Mutating an antibody Fv against Regulator of nucleoside diphosphate kinase from Dongia

Target sequence (residues cited without a prefix): MIRHDNQPPIVISEAEHARLSNLAEANRHLPGVADYLLTELERATIASDSELGRDIVTMNTELEYRDESTGATRRVTLVYPEAQDIAAWKISVLTPVGAALIGLAAGQSIAFEDRTGETRRLTVTRIFERGT

Starting Fv (heavy chain H: and light chain L:, each numbered sequentially): VH: EVQLVESGGGLVQPGGSLRLSCAASGFTIYMDYIHWVRQAPGKGLEWVARILVVVNVTRYADSVKGRFTISADTSKNTAYLQMNSLRAEDTAVYYCSRSELRYGYTPDVWGQGTLVTVSS VL: DIQMTQSPSSLSASVGDRVTITCRASQDISDLLAWYQQKPGKAPKLLIYSASTLQSGVPSRFSGSRSGTDFTLTISSLQPEDFATYYCQQDYDYTTTFGQGTKVEIK

Backbone model:
């Protein structure tokens, strides 16, 4: 997983920034995803928990995204690894899709290169559950 | 005091361009949505455009898409609406308004409006 | 797009009357609806958000309610300053949609 140029701005709460930083550091044996997430956290705008609303992807948020390369639309919940449940469409933030989506606003797109060198572009189309 | 002040309205010919400004005071626009909403004479409210400033995400009504561009300059605490290829049906009072990110798309602060007249 | 159908388009009422204005959404929008008051030559003023939550500084004679996709603004006892045009607005989708407005006039 490799960052694409011109990454969109992202917003992450103070509490989630701290927890996600610790999570990524503890998982440095996953250098593609963990390194990606650490870089994203470094550039993020940090906001208080009370400033966020329903338009920002936060942890435990149910959202819809579109993969622009395939046109496929998926409805998922972004979770910490211990709560991952593929059958329930709960995806870990320590996956390429999860790491790419954290901190995006509804309507934002993000691109990254996958393991095969192909560019994936994801667009957050809707956010169903709101952070507080 | 929280305040929005629009400026830049006026008379313009069809096909012309005009740039509206929305200067904010008493709060910073960075963590907010700024909206443009217009009202044609004797008509109701029509949403035109919105920006979430912190992430620079913009949205437009279909009636203006491709012709209007919303932007913000956080250093001046000001949002803008660039209006190109103006038509007679764009004649309206243009309001800017603010909603906080945490409250979604419901404006709680409005400017006084600026009149745009598109006439030959 | 989500259509907001507001009724009536106008009504006449006297000071002290109970006034009810209705707004219907073309689909489920949860409780994500706001009500605005607009006086001639002035910007809209937010009265109610989230269907029933009163904005700070708005008199308690204003109230909002929801039944499915039907939303109601009620003024329990109309005051002279309440003669205005009222708009509903959905907050569910990025394509922000207003109702057509209801003009409340002096009888």
């Amino acid at each position: 997983m490799i960052r694409h140029d011109n990454q969109p701005p992202i917003v992450i709460s103070e509490a989630e920034h701290a927890r996600l930083s610790n999570l990524a550091e503890a998982n440095r044996h996953l250098p593609g995803v963990a390194d990606y997430l650490l870089t994203e956290l470094e550039r993020a705008t940090i906001a208080s928990d009370s400033e966020l609303g329903r338009d920002i992807v936060t942890m435990n948020t149910e959202l819809e995204y579109r993969d622009e390369s395939t046109g496929a639309t998926r409805r998922v919940t972004l979770v910490y690894p211990e709560a991952q449940d593929i059958a329930a469409w709960k995806i870990s933030v320590l996956t390429p899709v999860g790491a790419a989506l954290i901190g995006l606003a509804a309507g934002q797109s993000i691109a990254f290169e996958d393991r095969t060198g192909e560019t994936r572009r994801l667009t957050v189309t809707r956010i169903f559950e709101r952070g507080t | 005091e929280v305040q929005l002040v629009e400026s830049g309205g006026g008379l313009v010919q069809p096909g012309g361009s005009l740039r509206l400004s929305c200067a904010a005071s008493g709060f910073t626009i960075y963590m907010d949505y700024i909206h443009w909403v217009r009202q044609a004479p004797g008509k109701g409210l029509e949403w035109v455009a919105r920006i979430l400033v912190v992430v620079n995400v913009t949205r437009y009504a279909d009636s203006v898409k491709g012709r209007f561009t919303i932007s913000a300059d956080t250093s001046k605490n000001t949002a803008y609406l660039q209006m190109n290829s103006l038509r007679a049906e764009d004649t309206a009072v243009y309001y800017c308004s603010r909603s906080e990110l945490r409250y979604g798309y419901t404006p709680d602060v409005w400017g006084q409006g600026t009149l745009v007249t598109v006439s030959s | 797009d989500i259509q907001m159908t507001q009724s009536p388009s106008s009504l006449s009422a006297s000071v002290g009357d109970r006034v009810t204005i209705t707004c219907r959404a073309s689909q489920d929008i949860s409780d994500l609806l706001a009500w605005y008051q607009q006086k001639p030559g002035k910007a809209p003023k937010l009265l109610i958000y989230s269907a029933s939550t009163l904005q700070s500084g708005v008199p308690s004679r204003f109230s909002g309610s929801r039944s499915g996709t039907d939303f109601t603004l009620t003024i329990s006892s109309l005051q002279p300053e309440d003669f205005a045009t009222y708009y509903c607005q959905q907050d569910y989708d990025y394509t922000t949609t207003f109702g057509q407005g209801t003009k409340v006039e002096i009888k």

All structures and binding effects described here were computed rather than measured.

The first step, H:G104D in CDR-H3, was predicted to improve binding. The glycine had only grazed R54, in a target loop. Aspartate packed against that arginine, formed a salt bridge with it and hydrogen-bonded to its backbone, so charge pairing probably helped. Elsewhere, L:D93 gained a salt bridge with R126, and L:Y94 settled against A106 and R126. This design became the parent.

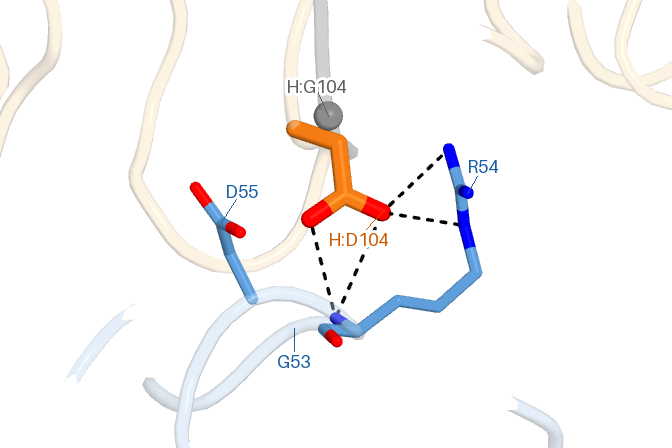
H:G104D beside G53, R54 and D55, with the old side chain gray, the new one orange and target residues blue. Throughout, dashed lines are the polar contacts of just the one model drawn; a bond that most other predictions lack is treated as absent in the text.

With H:Y33T/H:D104A, computed binding went down sharply. The CDR-H1 tyrosine had packed on D55 and hydrogen-bonded to it, whereas threonine made no lasting contact. Alanine gave up the aspartate's hold on R54, and the light-chain contacts with A106 and R126 also went. Shortening both side chains likely loosened the grip on the R54–D55 loop, though their shares could not be separated.

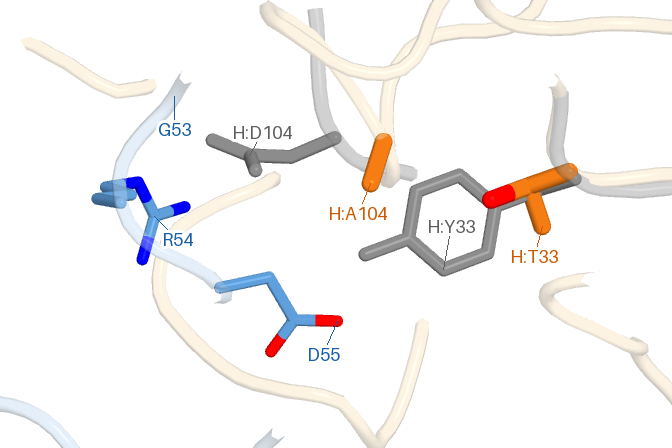
H:Y33T/H:D104A near G53, R54 and D55.

L:L32Y in CDR-L1 was expected to reduce affinity. Tyrosine kept the leucine's packing on R54 and also reached E129, while H:L101 gained a backbone hydrogen bond with G53. The L:D93–R126 salt bridge was lost, but these mixed changes did not clearly explain the decline.

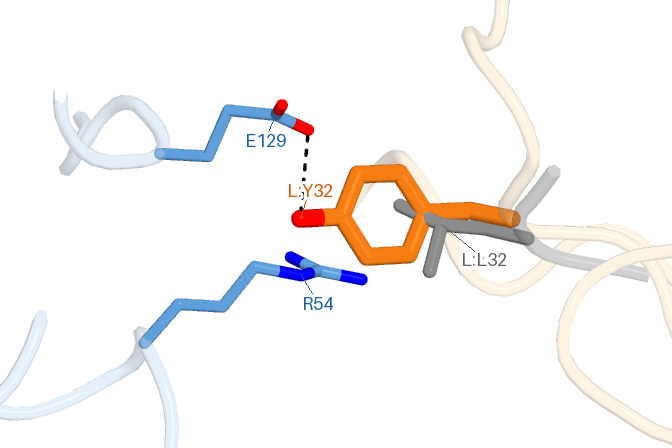
L:L32Y with R54 and E129.

H:L52N/L:D93T was predicted to impair binding severely. In the parent, the CDR-H2 leucine lay lightly against I56 and A105, and the CDR-L3 aspartate paired with R126. The variant could not be placed reliably on the target. A polar amide beside nonpolar residues or the missing charge might have been responsible.

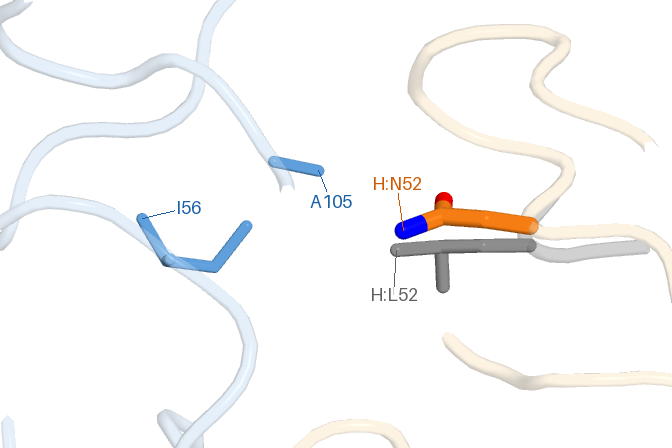
H:L52N near I56 and A105, with the variant overlaid on the parent's pose.

Computed binding went down with H:V55T/H:D104F. The CDR-H2 valine had packed on P9 and Q108, with a hydrogen bond from its backbone to Q108. Threonine touched A105 and Q108 but lost P9 and that bond. Phenylalanine packed on R54 and D55 without the aspartate's polar bonds, and the L:D93 salt bridge disappeared. The added packing apparently did not make up for these losses.

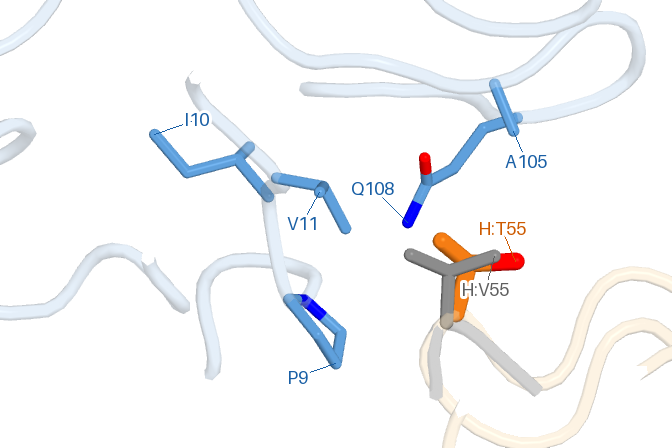
H:V55T among P9, I10, V11, A105 and Q108.

L:D93G/L:Y94D was expected to reduce affinity greatly. These CDR-L3 residues had engaged a target strand, the aspartate pairing with R126 and the tyrosine packing on R126 and nearby A106 while hydrogen-bonding to the I127 backbone. Neither replacement kept a stable contact. Moving the negative charge along the loop did not restore the pairing with R126.

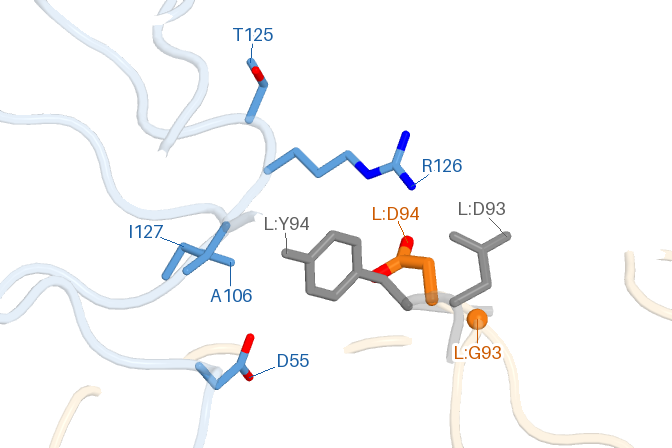
L:D93G/L:Y94D near D55, A106, T125, R126 and I127.

A large drop in computed binding followed H:V55H/L:Y94Q. Histidine traded P9 for V11, L104 and A105, stayed on Q108 and hydrogen-bonded to the G103 backbone. Glutamine, lacking the tyrosine's ring, merely brushed D55 and A106. H:M31 gained packing on V11, but H:V54 left T45 and L:D93 left R126. The histidine's wider contacts did not carry the pair.

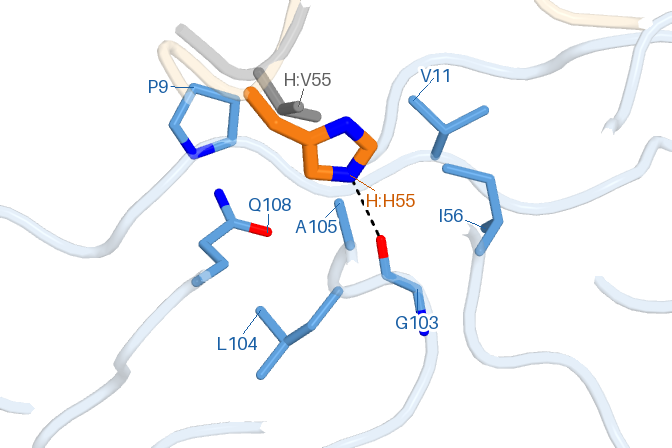
H:V55H among P9, V11, I56, G103, L104, A105 and Q108.

H:R102K in CDR-H3 left predicted binding about the same. Lysine lost the arginine's packing on S50 but kept both the packing on E51 and the backbone-to-backbone hydrogen bond with it. Another long, positive side chain seemed adequate beside this glutamate. The parent was retained.

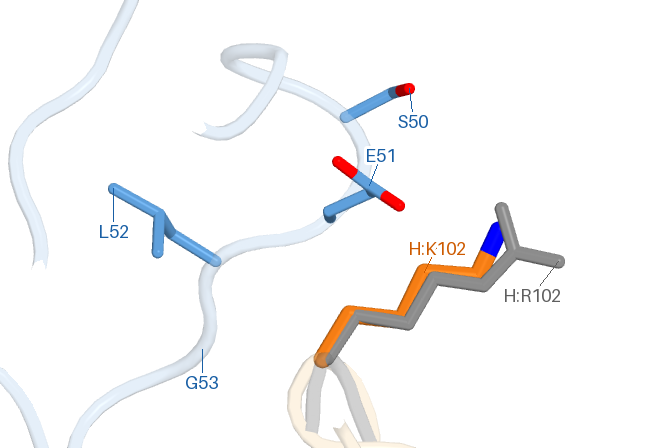
H:R102K beside S50, E51, L52 and G53.

H:L101V/L:D91W was predicted to diminish binding drastically. The CDR-H3 leucine had packed on the target's L52, and the CDR-L3 aspartate had held R54 through a salt bridge and its own backbone. No dependable complex emerged for the variant. Valine has less reach and tryptophan replaces a charge with bulk, so either could have disturbed the fit.

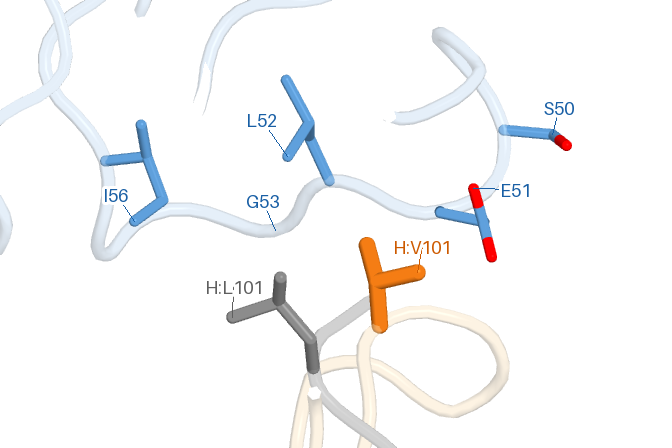
H:L101V near S50, E51, L52, G53 and I56, superimposed on the parent's pose.

For L:L32I/L:Y94R, computed binding went down steeply. Isoleucine only skimmed R54, where leucine had packed, and E129. Arginine stayed on A106 and formed a salt bridge with D55, but lost the tyrosine's contacts with R126 and I127 and brought its positive charge close to R54. The L:D93 salt bridge also went. Repulsion and poorer packing may have outweighed the new ion pair.

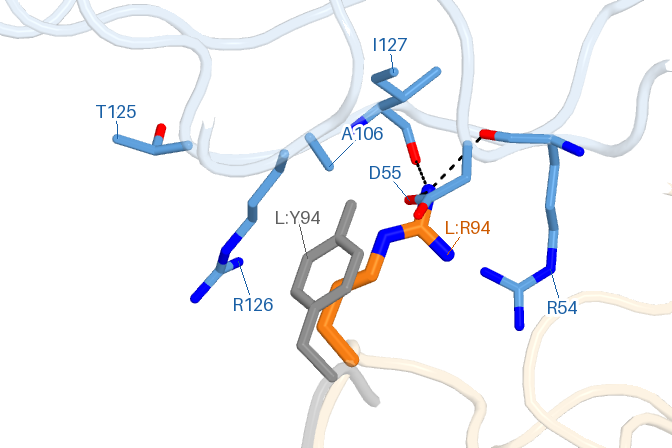
L:Y94R with R54, D55, A106, T125, R126 and I127.

H:M31E/H:Y105K was expected to reduce affinity markedly. The CDR-H1 methionine had made slight contact with V11, T45 and A47, while the CDR-H3 tyrosine packed on D55 and hydrogen-bonded to it. The variant's placement was too uncertain to assign contacts. Offering D55 an opposite charge was not enough, at least with glutamate introduced beside an uncharged patch.

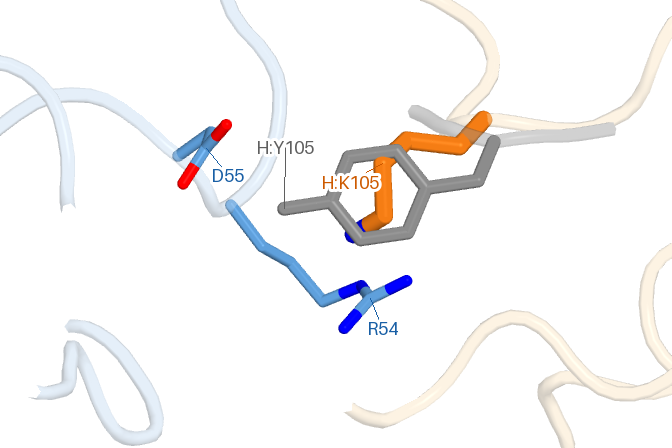
H:Y105K near R54 and D55, shown on the parent's pose.

L:Y94S was predicted to impair binding. Serine kept a hydroxyl but made none of the tyrosine's contacts with A106, R126 or I127, and neighboring L:D93 lost its salt bridge. This single mutation suggested that the ring supplied both packing surface and the reach needed for a hydrogen bond to the strand.

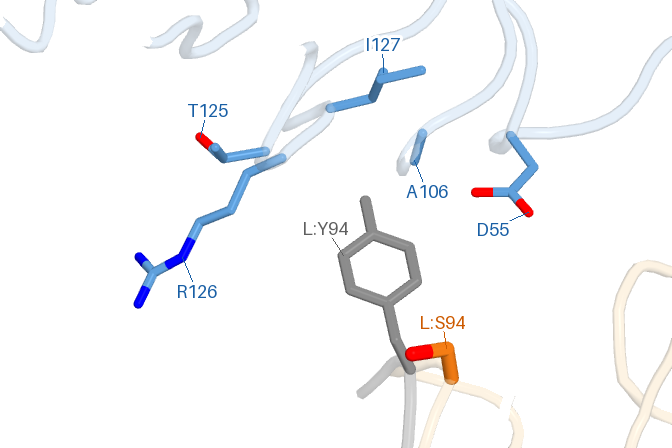
L:Y94S near D55, A106, T125, R126 and I127.

H:R102H was predicted to diminish binding. Like lysine earlier, histidine lost S50 and kept the packing and backbone bond with E51, so contacts alone did not explain the difference. Its shorter, mostly neutral side chain may have suited the acidic neighbor less well.

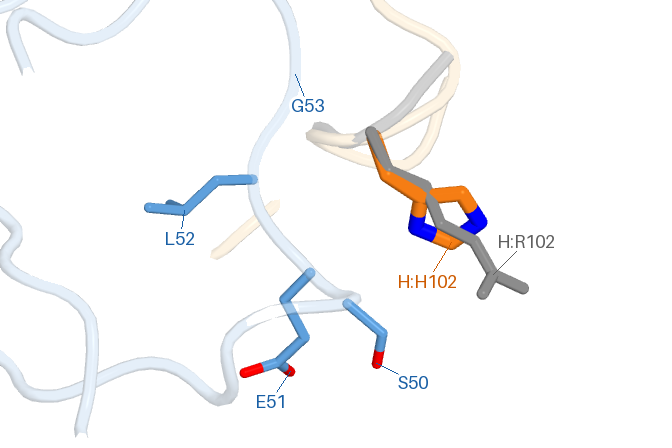
H:R102H beside S50, E51, L52 and G53.

Computed binding went up with H:Y30H/H:T106V. In CDR-H1, histidine lost the tyrosine's hydrogen bond to T45 and only grazed that strand residue. At H:106 in CDR-H3, neither threonine nor valine had a persistent target contact. The contacts left the gain unexplained, and neither mutation could be credited alone. Both were carried into the new parent.

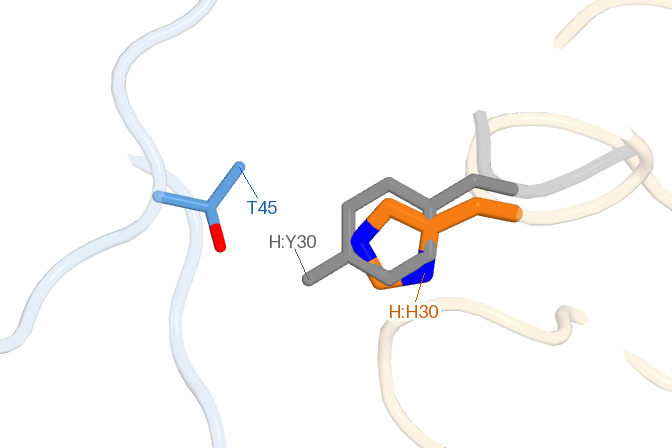
H:Y30H next to T45.

L:L32R made little difference to expected affinity. Arginine still packed on R54 and added a salt bridge with E129, but it also placed like charges together at R54, and L:D93 lost its pairing with R126. These effects may have roughly cancelled. The mutation was not kept.

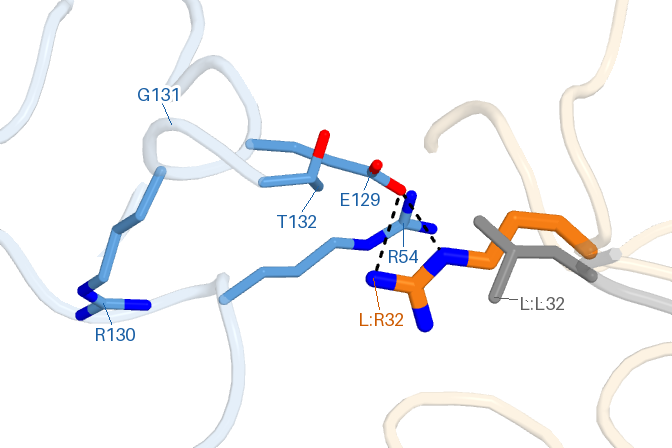
L:L32R with R54, E129, R130, G131 and T132.

H:M31Q/H:R102K was predicted to impair binding substantially. Glutamine shifted the methionine's faint contacts from V11, T45 and A47 to T45, I46, A47 and E51. Lysine again kept E51 and lost S50, while H:D104 gained packing on G53 and the L:D93 salt bridge went. Since lysine had been tolerated in the previous parent, suspicion fell on the polar glutamine, although it was never tested alone.

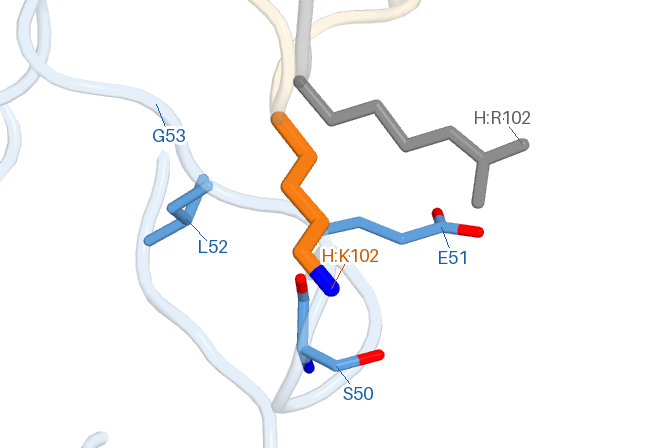
H:R102K alongside S50, E51, L52 and G53.

H:L52M/L:L32Y was predicted to boost binding. Where the heavy-chain leucine had scarcely reached I56 and A105, the longer, flexible methionine packed on D55 and A105. Tyrosine stayed on R54 and this time hydrogen-bonded to E129, while H:L101 lost its packing on the target's L52. L:L32Y alone had lowered computed binding in an earlier parent, so the gain could have come from methionine, the combination or the changed background. Both mutations were kept.

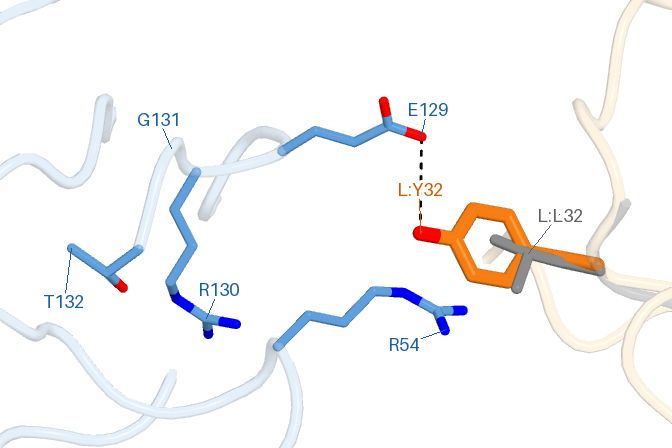
L:L32Y beside R54, E129, R130, G131 and T132.

The best design carried H:Y30H/H:L52M/H:G104D/H:T106V/L:L32Y. Its interface was modelled with confidence, and it was predicted to bind far better than the starting Fv.

Final sequence: VH: EVQLVESGGGLVQPGGSLRLSCAASGFTIHMDYIHWVRQAPGKGLEWVARIMVVVNVTRYADSVKGRFTISADTSKNTAYLQMNSLRAEDTAVYYCSRSELRYDYVPDVWGQGTLVTVSS VL: DIQMTQSPSSLSASVGDRVTITCRASQDISDYLAWYQQKPGKAPKLLIYSASTLQSGVPSRFSGSRSGTDFTLTISSLQPEDFATYYCQQDYDYTTTFGQGTKVEIK

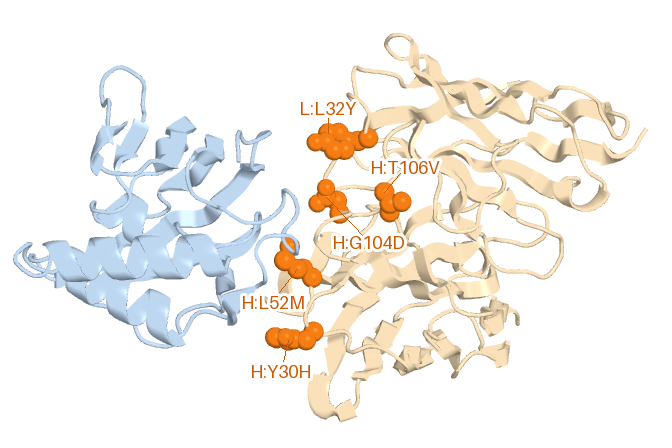
The final complex, with the target pale blue, the Fv pale orange and side chains that differ from the start as orange spheres.

The predictions favored a binder that surrounded the target's R54–D55 loop. R54 was best served by aspartate at H:104, with packing from L:32 and backbone hydrogen bonds from L:D91 and L:Y92. D55 was held by the rings and hydrogen bonds of H:Y33 and H:Y105, with H:M52 packing across it and A105. Nearby, H:101 and H:102 made backbone bonds with G53 and E51, and H:102 did best with a long, positive side chain.

Around that center, the favored design kept valines at H:54, H:55 and H:57 against P9, V11, T45 and Q108, a hydrogen bond from H:R59 to the A106 backbone, and tyrosine at L:94 for A106, R126 and I127. Tyrosine at L:32 was favored only in the company of other mutations, and the L:D93–R126 salt bridge appeared dispensable. The predictions argued against shrinking L:Y94 or making H:102 a histidine. Less certainly, since the evidence came from paired mutations, they disfavored removing the acids facing R54 or the tyrosines on D55, and putting more polar side chains at H:31, H:52 or H:55.